The binder covered a patch of a bacterial DUF4920 domain-containing protein where loops exposed aromatic and sulfur-containing side chains, next to lysine-bearing strands and a stretch of helix. All structures and outcomes here were computed, so real binding may differ.

Target sequence: MKKIMYAALLCAAMVSCKNSEETKEEETVITEETETANKDLAYASFGEEITAAGALDAATIAERYESLKPGDTISTSFVSTVNSVCKMKGCWMNLEIPGDEDVSVKFKDYGFFVPKDIEGKEVVVEGKAFLKEVSVEDQKHFAEDAGKSEEEIAAITEPKQELAFLANGVLLKQ

Starting minibinder, 71 residues: SEFDELVRLIRNARNEEEFEEYMEQLYDYYMEYRENGGSERELRYRFREIDDLLERQPYQIERWRREAAQQ

Here is the predicted structure of the unmutated complex.
């Protein structure tokens, strides 16, 4: 019962935002320099609330991945274009950056998803960037899943690095 | 468990439609368990199983799409 309550709390916040534009409370006094320059709802938000301000561009995050060492992580945010997305529930996505590989994005705790129809759209992700080492054994298992030939599988002899990102929040540009 | 049976069905899926159908059920089951205050140990186990399935998914889909294109 308590778990349902906290979910309802999140929903209530969204409704409040829409109903208050005519409010005169001036309570909204707030120092309007408060973050979220996104007051015009230019973004749909998924997961934790994040901001587009200060997000790295795709070229910059690509440079950061080039200098990253296995085992290290960078807490950051970046903007990119969605190249592909999980067609079931939007449970992962691949983001475009300069270079030979996309960034493989997964979501913290699998506690939220993105819409399935967002290929080609711009997103901002916040989270942790890291290199995921894929062992020879795992690569062979993946190659088997892909239906690769025995010759192709046998050619896999060294581990490789994947560009990975664990997102705690996503903004989808509308 | 129902979760474990769904994982088995997904690992043995024969095509993209079966994979998607069983994965959707798996996610719904996982989210319901999580929302109902499931034990922390079990949630970590289920998280790892889902993560493993998602790591292999692109490779399986690549194969099925290639096979479907071969008439």
């Amino acid at each position: 019962m308590k778990k349902i309550m906290y979910a309802a709390l999140l929903c209530a916040a969204m409704v409040s935002c829409k109903n208050s534009e005519e409010t005169k409370e001036e309570e909204t006094v707030i120092t309007e320099e408060t973050e979220t320059a996104n007051k015009d709802l230019a973004y749909a938000s998924f997961g934790e609330e994040i901001t587009a301000a200060g997000a790295l561009d795709a070229a910059t995050i690509a440079e950061r991945y080039e200098s990253l060492k296995p085992g290290d992580t960078i807490s950051t945010s970046f903007v990119s274009t969605v190249n592909s997305v999980c067609k079931m529930k939007g449970c992962w996505m691949n983001l475009e950056i300069p270079g030979d590989e996309d960034v493989s994005v997964k979501f913290k705790d699998y506690g939220f998803f993105v819409p399935k129809d967002i290929e080609g759209k711009e997103v901002v992700v916040e989270g942790k960037a890291f290199l995921k080492e894929v062992s020879v054994e795992d690569q062979k298992h993946f190659a088997e899943d892909a239906g690769k030939s025995e010759e192709e599988i046998a050619a896999i002899t060294e581990p490789k690095q994947e560009l990975a990102f664990l997102a705690n929040g996503v903004l989808l540009k509308q | 468990s129902e979760f474990d049976e769904l994982v088995r069905l997904i690992r043995n899926a024969r095509n993209e439609e079966e994979f998607e159908e069983y994965m959707e059920q798996l996610y719904d089951y996982y989210m319901e368990y999580r929302e109902n205050g499931g034990s922390e140990r079990e949630l970590r186990y289920r998280f790892r199983e889902i993560d493993d399935l998602l790591e292999r998914q692109p490779y399986q889909i690549e194969r099925w799409r290639r096979e479907a294109a071969q008439q």

The binder's helix 2 lay against the target loops around M88, K89 and F113. Its helix 3 ran from target Y110 past K106 and K132 to F142 and D145. Each mutant was compared with the reference, the best design up to that point, beginning with this one.

## D51Y

D51Y, in helix 3, was predicted to weaken binding. The aspartate had formed a salt bridge with target K106 and a hydrogen bond to Y110, against which it also rested. The mutant could not be placed reliably, so its contacts were unknown, but losing the charge was a plausible cause.

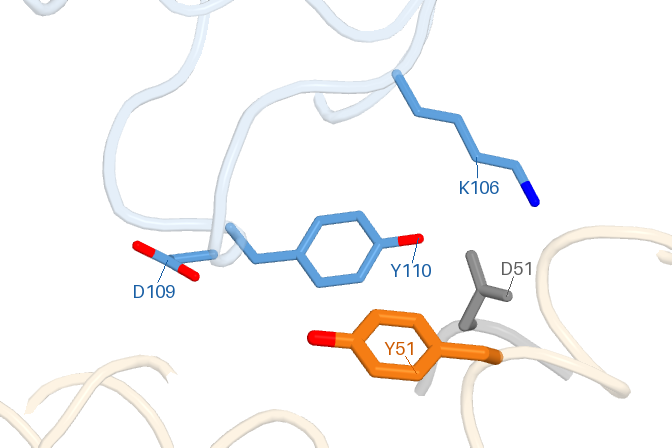
D51Y overlaid on the reference pose, with the old side chain gray, the new one orange, and target K106, D109 and Y110 blue. In every panel, a dashed line is a polar contact in that particular model; the description keeps to bonds found in a majority of the models.

## D51F/Q57T

Predicted binding was weaker for D51F/Q57T. Phenylalanine removed the carboxylate facing target K106 and Y110, while threonine replaced a helix 3 glutamine that had hydrogen-bonded to target W92. The resulting pose was uncertain, and neither mutation could be blamed individually.

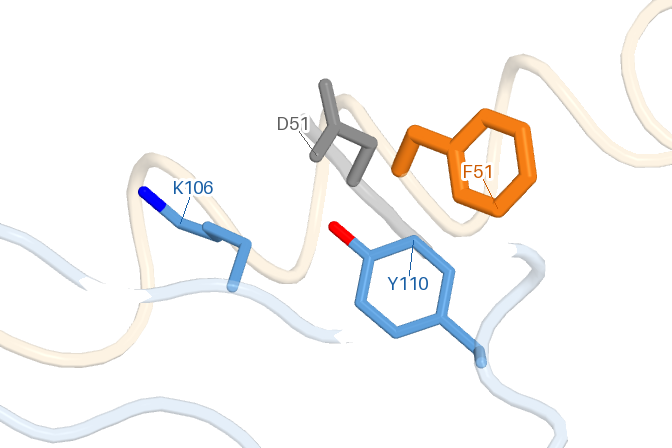
D51F beside target K106 and Y110.

## E16R

The helix 2 charge reversal E16R weakened predicted binding. E16 had made no consistent contact with the target, and the mutant had no dependable pose, so the contacts did not explain the result.

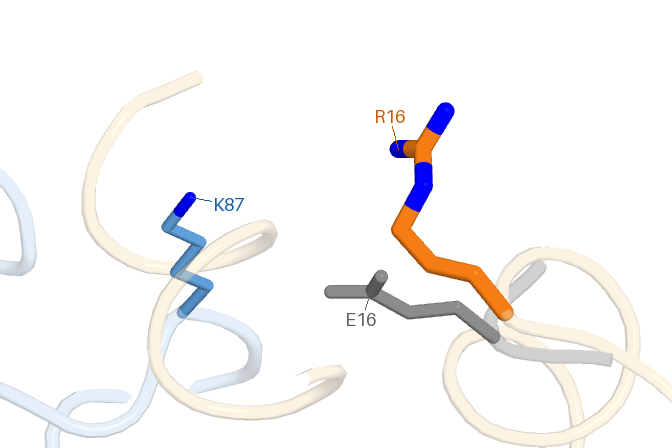
E16R overlaid on the reference pose, with target K87.

## Y27D

Y27D left predicted binding about the same, and was not kept. From helix 2, the tyrosine had touched target M88, K89, C91 and F113, whereas aspartate reached only M88. The binder shifted: E24 left target K89 and F47 left D109, but E20 gained a salt bridge with target K87 and L26 met M88. These gains may have offset the missing ring.

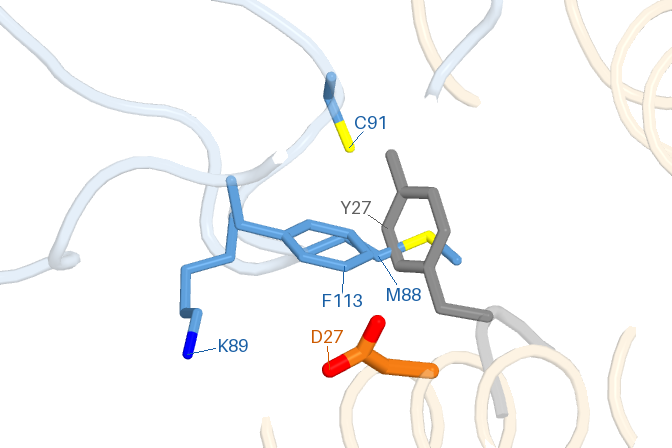
Y27D with target M88, K89, C91 and F113.

## R56P

With R56P, binding was predicted to be weaker. The arginine had leaned on target F142 and paired with the charge of D145. Proline cannot make that salt bridge and might also have distorted helix 3, although the mutant's placement was too uncertain to tell.

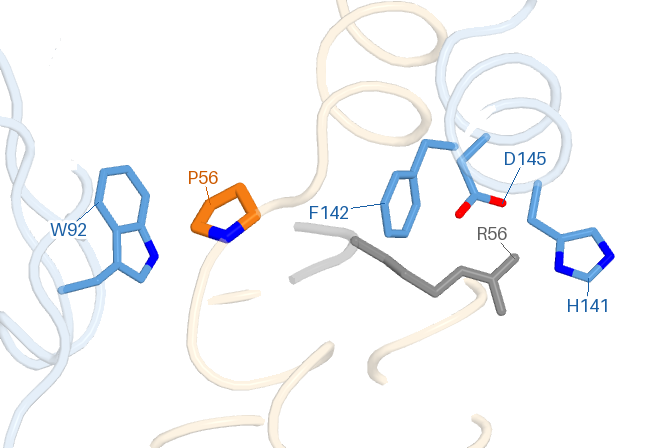
R56P overlaid on the reference pose, near target W92, H141, F142 and D145.

## E55D

E55D was predicted to strengthen binding, and this mutant became the reference. At this helix 3 position, both acids formed salt bridges with target K106 and K132 and touched F142. The unchanged partners offered no explanation, though aspartate, shorter by a methylene group, may have held the charge in place with less flexibility to lose.

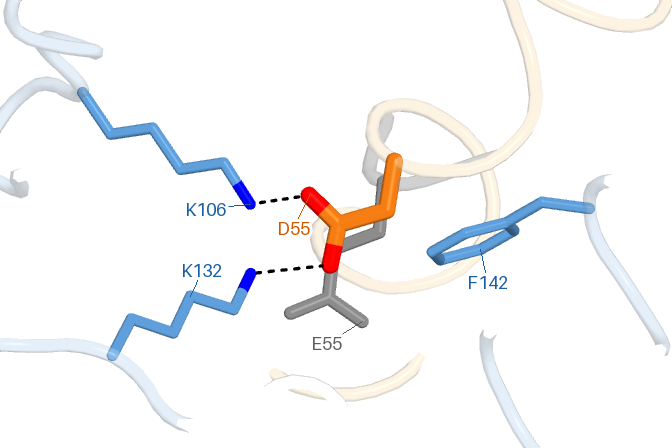
E55D with target K106, K132 and F142.

## F47I

Predicted binding was far stronger with F47I, which was carried forward alongside E55D. Old and new side chains alike reached from helix 3 to target D109 and Y110, so the gain involved no new partner. The compact, branched isoleucine perhaps fitted this loop better than a broad, flat ring.

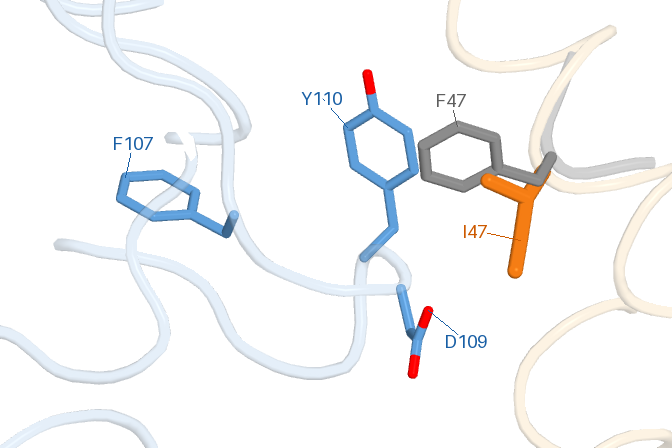
F47I near target F107, D109 and Y110.

## L54V/D55L

The helix 3 pair L54V/D55L was predicted to weaken binding. The shorter valine still met target W92 and Y110 but lost C91. Leucine at 55 gave up the salt bridges and only grazed target K106, K132 and F142. Binder D51 also lost packing against K106, while R63 gained a hydrogen bond to the backbone of target E144. Either mutation, or both, could have been responsible.

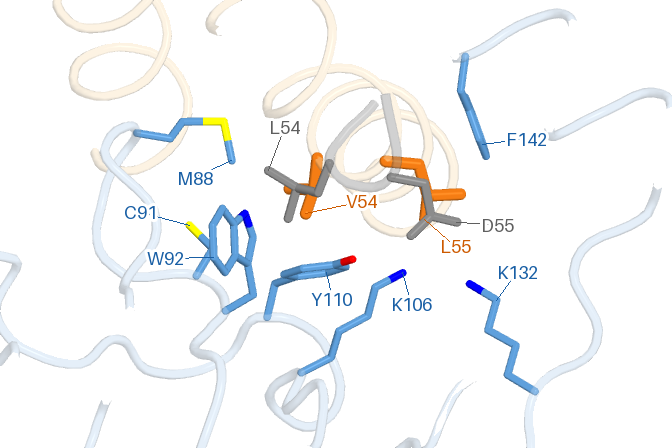
L54V/D55L among target M88, C91, W92, K106, Y110, K132 and F142.

## I47M

I47M gave weaker predicted binding. Methionine touched target D109 and Y110 just as isoleucine had. Since both residues are hydrophobic, the difference may have come from shape, with the longer, flexible chain filling the site less snugly.

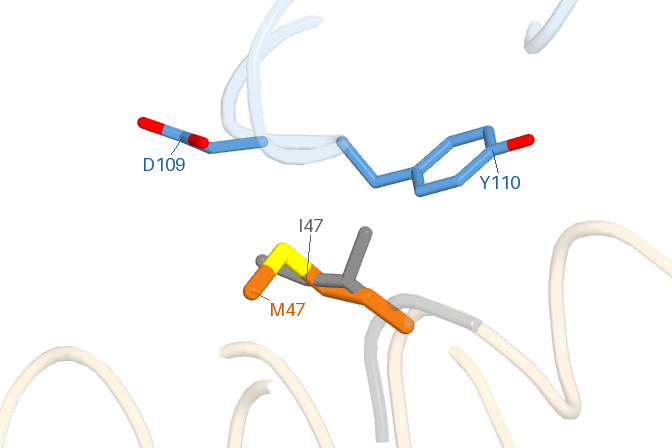
I47M beside target D109 and Y110.

## D55W/Q57W

For D55W/Q57W, predicted binding was far weaker. D55 had bridged target K106 and K132 and touched F142, and Q57 had hydrogen-bonded to target W92. No trustworthy pose emerged for the mutant. Lost charge and crowding by the bulky rings were possible causes, but the effects of the two mutations could not be separated.

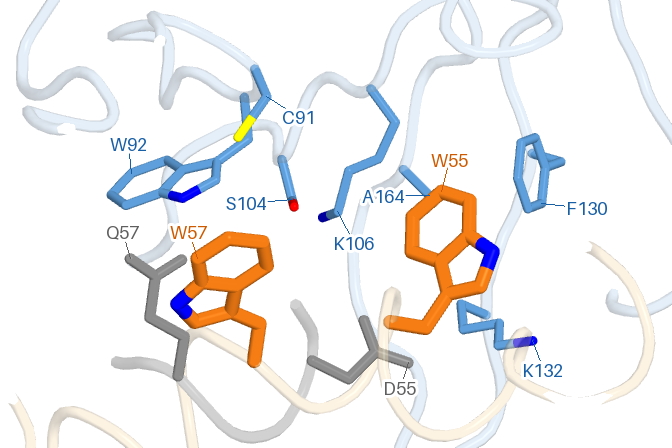
D55W/Q57W with target C91, W92, S104, K106, F130, K132 and A164.

## R56Y

R56Y was predicted to weaken binding. Tyrosine stayed against target F142 and D145 but exchanged the salt bridge to D145 for a hydrogen bond. Nearby, binder D55 lost contact with F142, and Y59 with D145 and A146. Binder D28 gained a salt bridge to target K89 and E62 met A146, apparently without compensating. Together with R56P, this suggested that a positive charge suited the position.

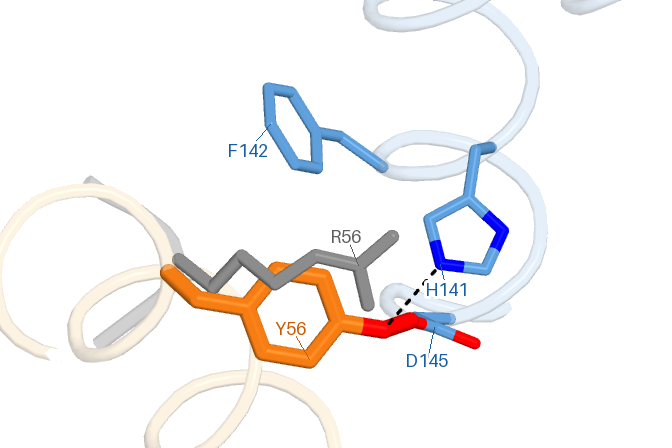
R56Y near target H141, F142 and D145.

## E20Q

Predicted binding was essentially unchanged by E20Q, so the reference stood. Glutamate and glutamine both lay against target M88 from helix 2. They are similar in size, and this contact probably did not depend on charge.

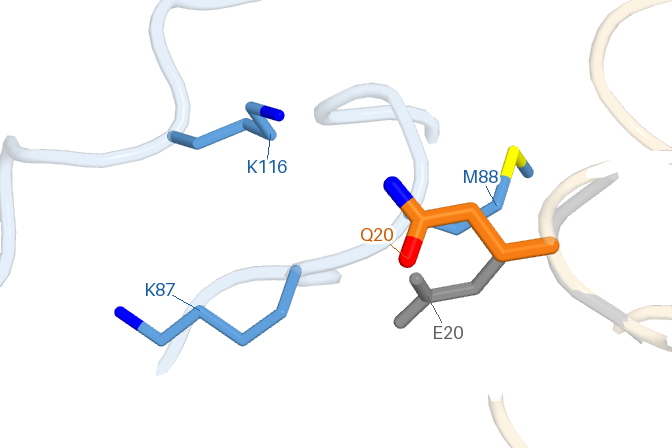
E20Q with target K87, M88 and K116.

## D51L

D51L made predicted binding far weaker. Leucine still touched target K106 but lost the salt bridge and all contact with Y110, including the hydrogen bond. Binder I47 also came away from Y110. In line with the aromatic replacements, this implied that hydrophobic bulk could not stand in for the carboxylate.

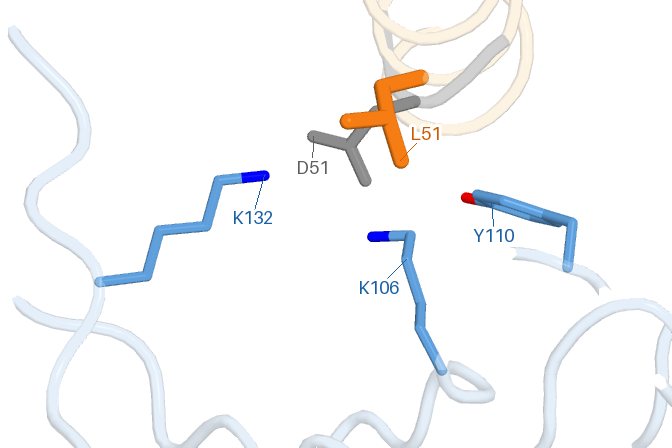
D51L beside target K106, Y110 and K132.

## R63Y

R63Y, late in helix 3, had little effect on predicted binding and was not retained. Tyrosine kept the arginine's contacts with target A146 and G147, but both it and binder Y59 lost D145. Binder D28 gained a salt bridge with target K89. This position seemed less dependent on arginine than position 56.

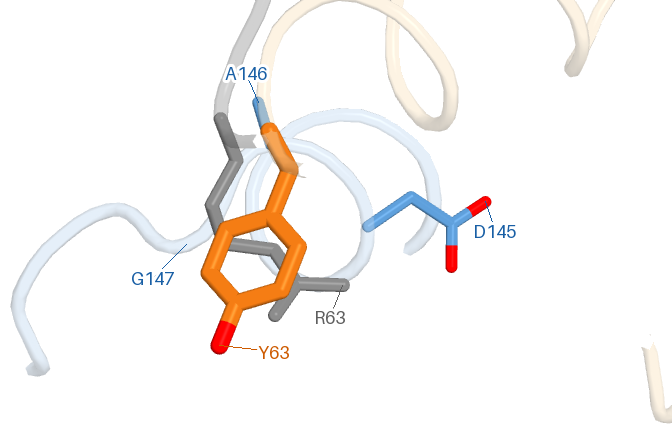
R63Y with target D145, A146 and G147.

## I47H

Binding was predicted to be weaker with I47H. Histidine remained against target D109 and Y110, but packing was lost between binder Y30 and Y110, and between binder D51 and target K106. Phenylalanine, methionine and histidine had all reached the same partners as isoleucine, which pointed to a preference for its branched aliphatic shape.

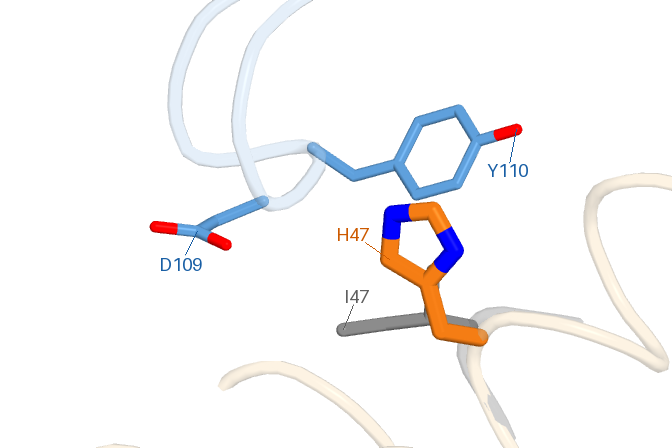
I47H next to target D109 and Y110.

## Y27F/Q60L

Y27F/Q60L strengthened predicted binding and became the reference. Without the hydroxyl, the ring at 27 kept target K89 and F113 and added C91 and Y110. Leucine at 60, in helix 3, touched target D145 as glutamine had. Binder D28 gained a salt bridge to K89 and M31 met F113, although D51 lost packing against K106 and R65 approached the like charge of target K87. Better seating of the ring was a plausible reason, but neither mutation was tested alone.

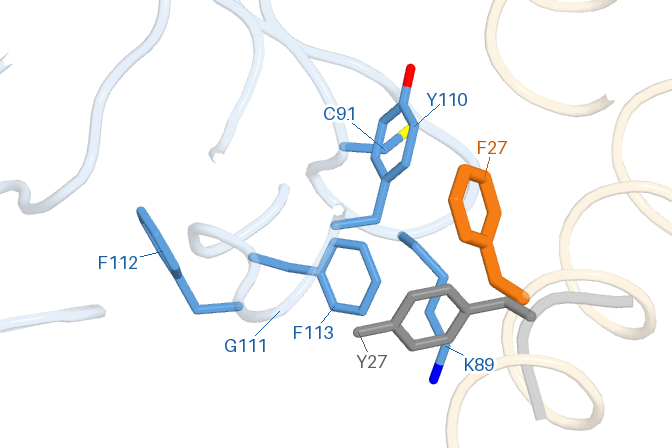
Y27F among target K89, C91, Y110, G111, F112 and F113.

## The resulting design

The best design overall carried Y27F/F47I/E55D/Q60L, and its predicted binding was far stronger than that of the starting minibinder.

Final sequence: SEFDELVRLIRNARNEEEFEEYMEQLFDYYMEYRENGGSERELRYRIREIDDLLDRQPYLIERWRREAAQQ

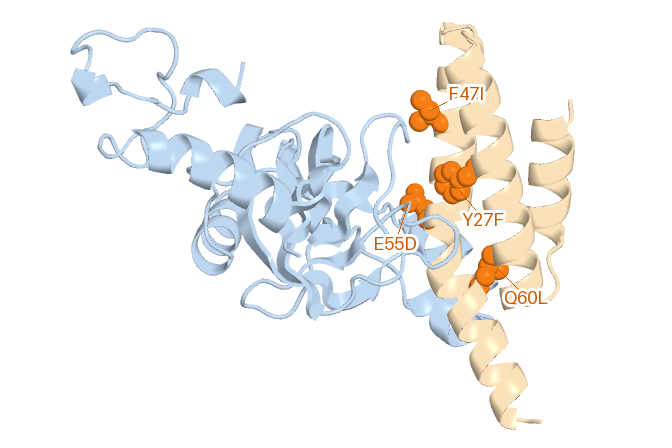
The final complex, with the target pale blue, the binder pale orange and the side chains that differ from the start as orange spheres.

The predictions favored a binder whose helix 3 matched the target in both charge and shape. They preferred aspartate at 51, facing target K106 and Y110, and aspartate over glutamate at 55, facing K106 and K132. Isoleucine did best at 47, against target D109 and Y110, and arginine at 56, beside target F142 and D145. Phenylalanine at 27 and leucine at 60 were favored as a pair, while support for keeping binder L54 and Q57 came only from double mutants.

The predictions argued against hydrophobic or aromatic replacements for the acid at 51, and probably at 55. They also disfavored rings or methionine at 47, proline or tyrosine at 56 and, for unclear reasons, arginine at 16. Binder positions 20, 27 and 63 tolerated the mutations tried there and appeared to leave the most freedom.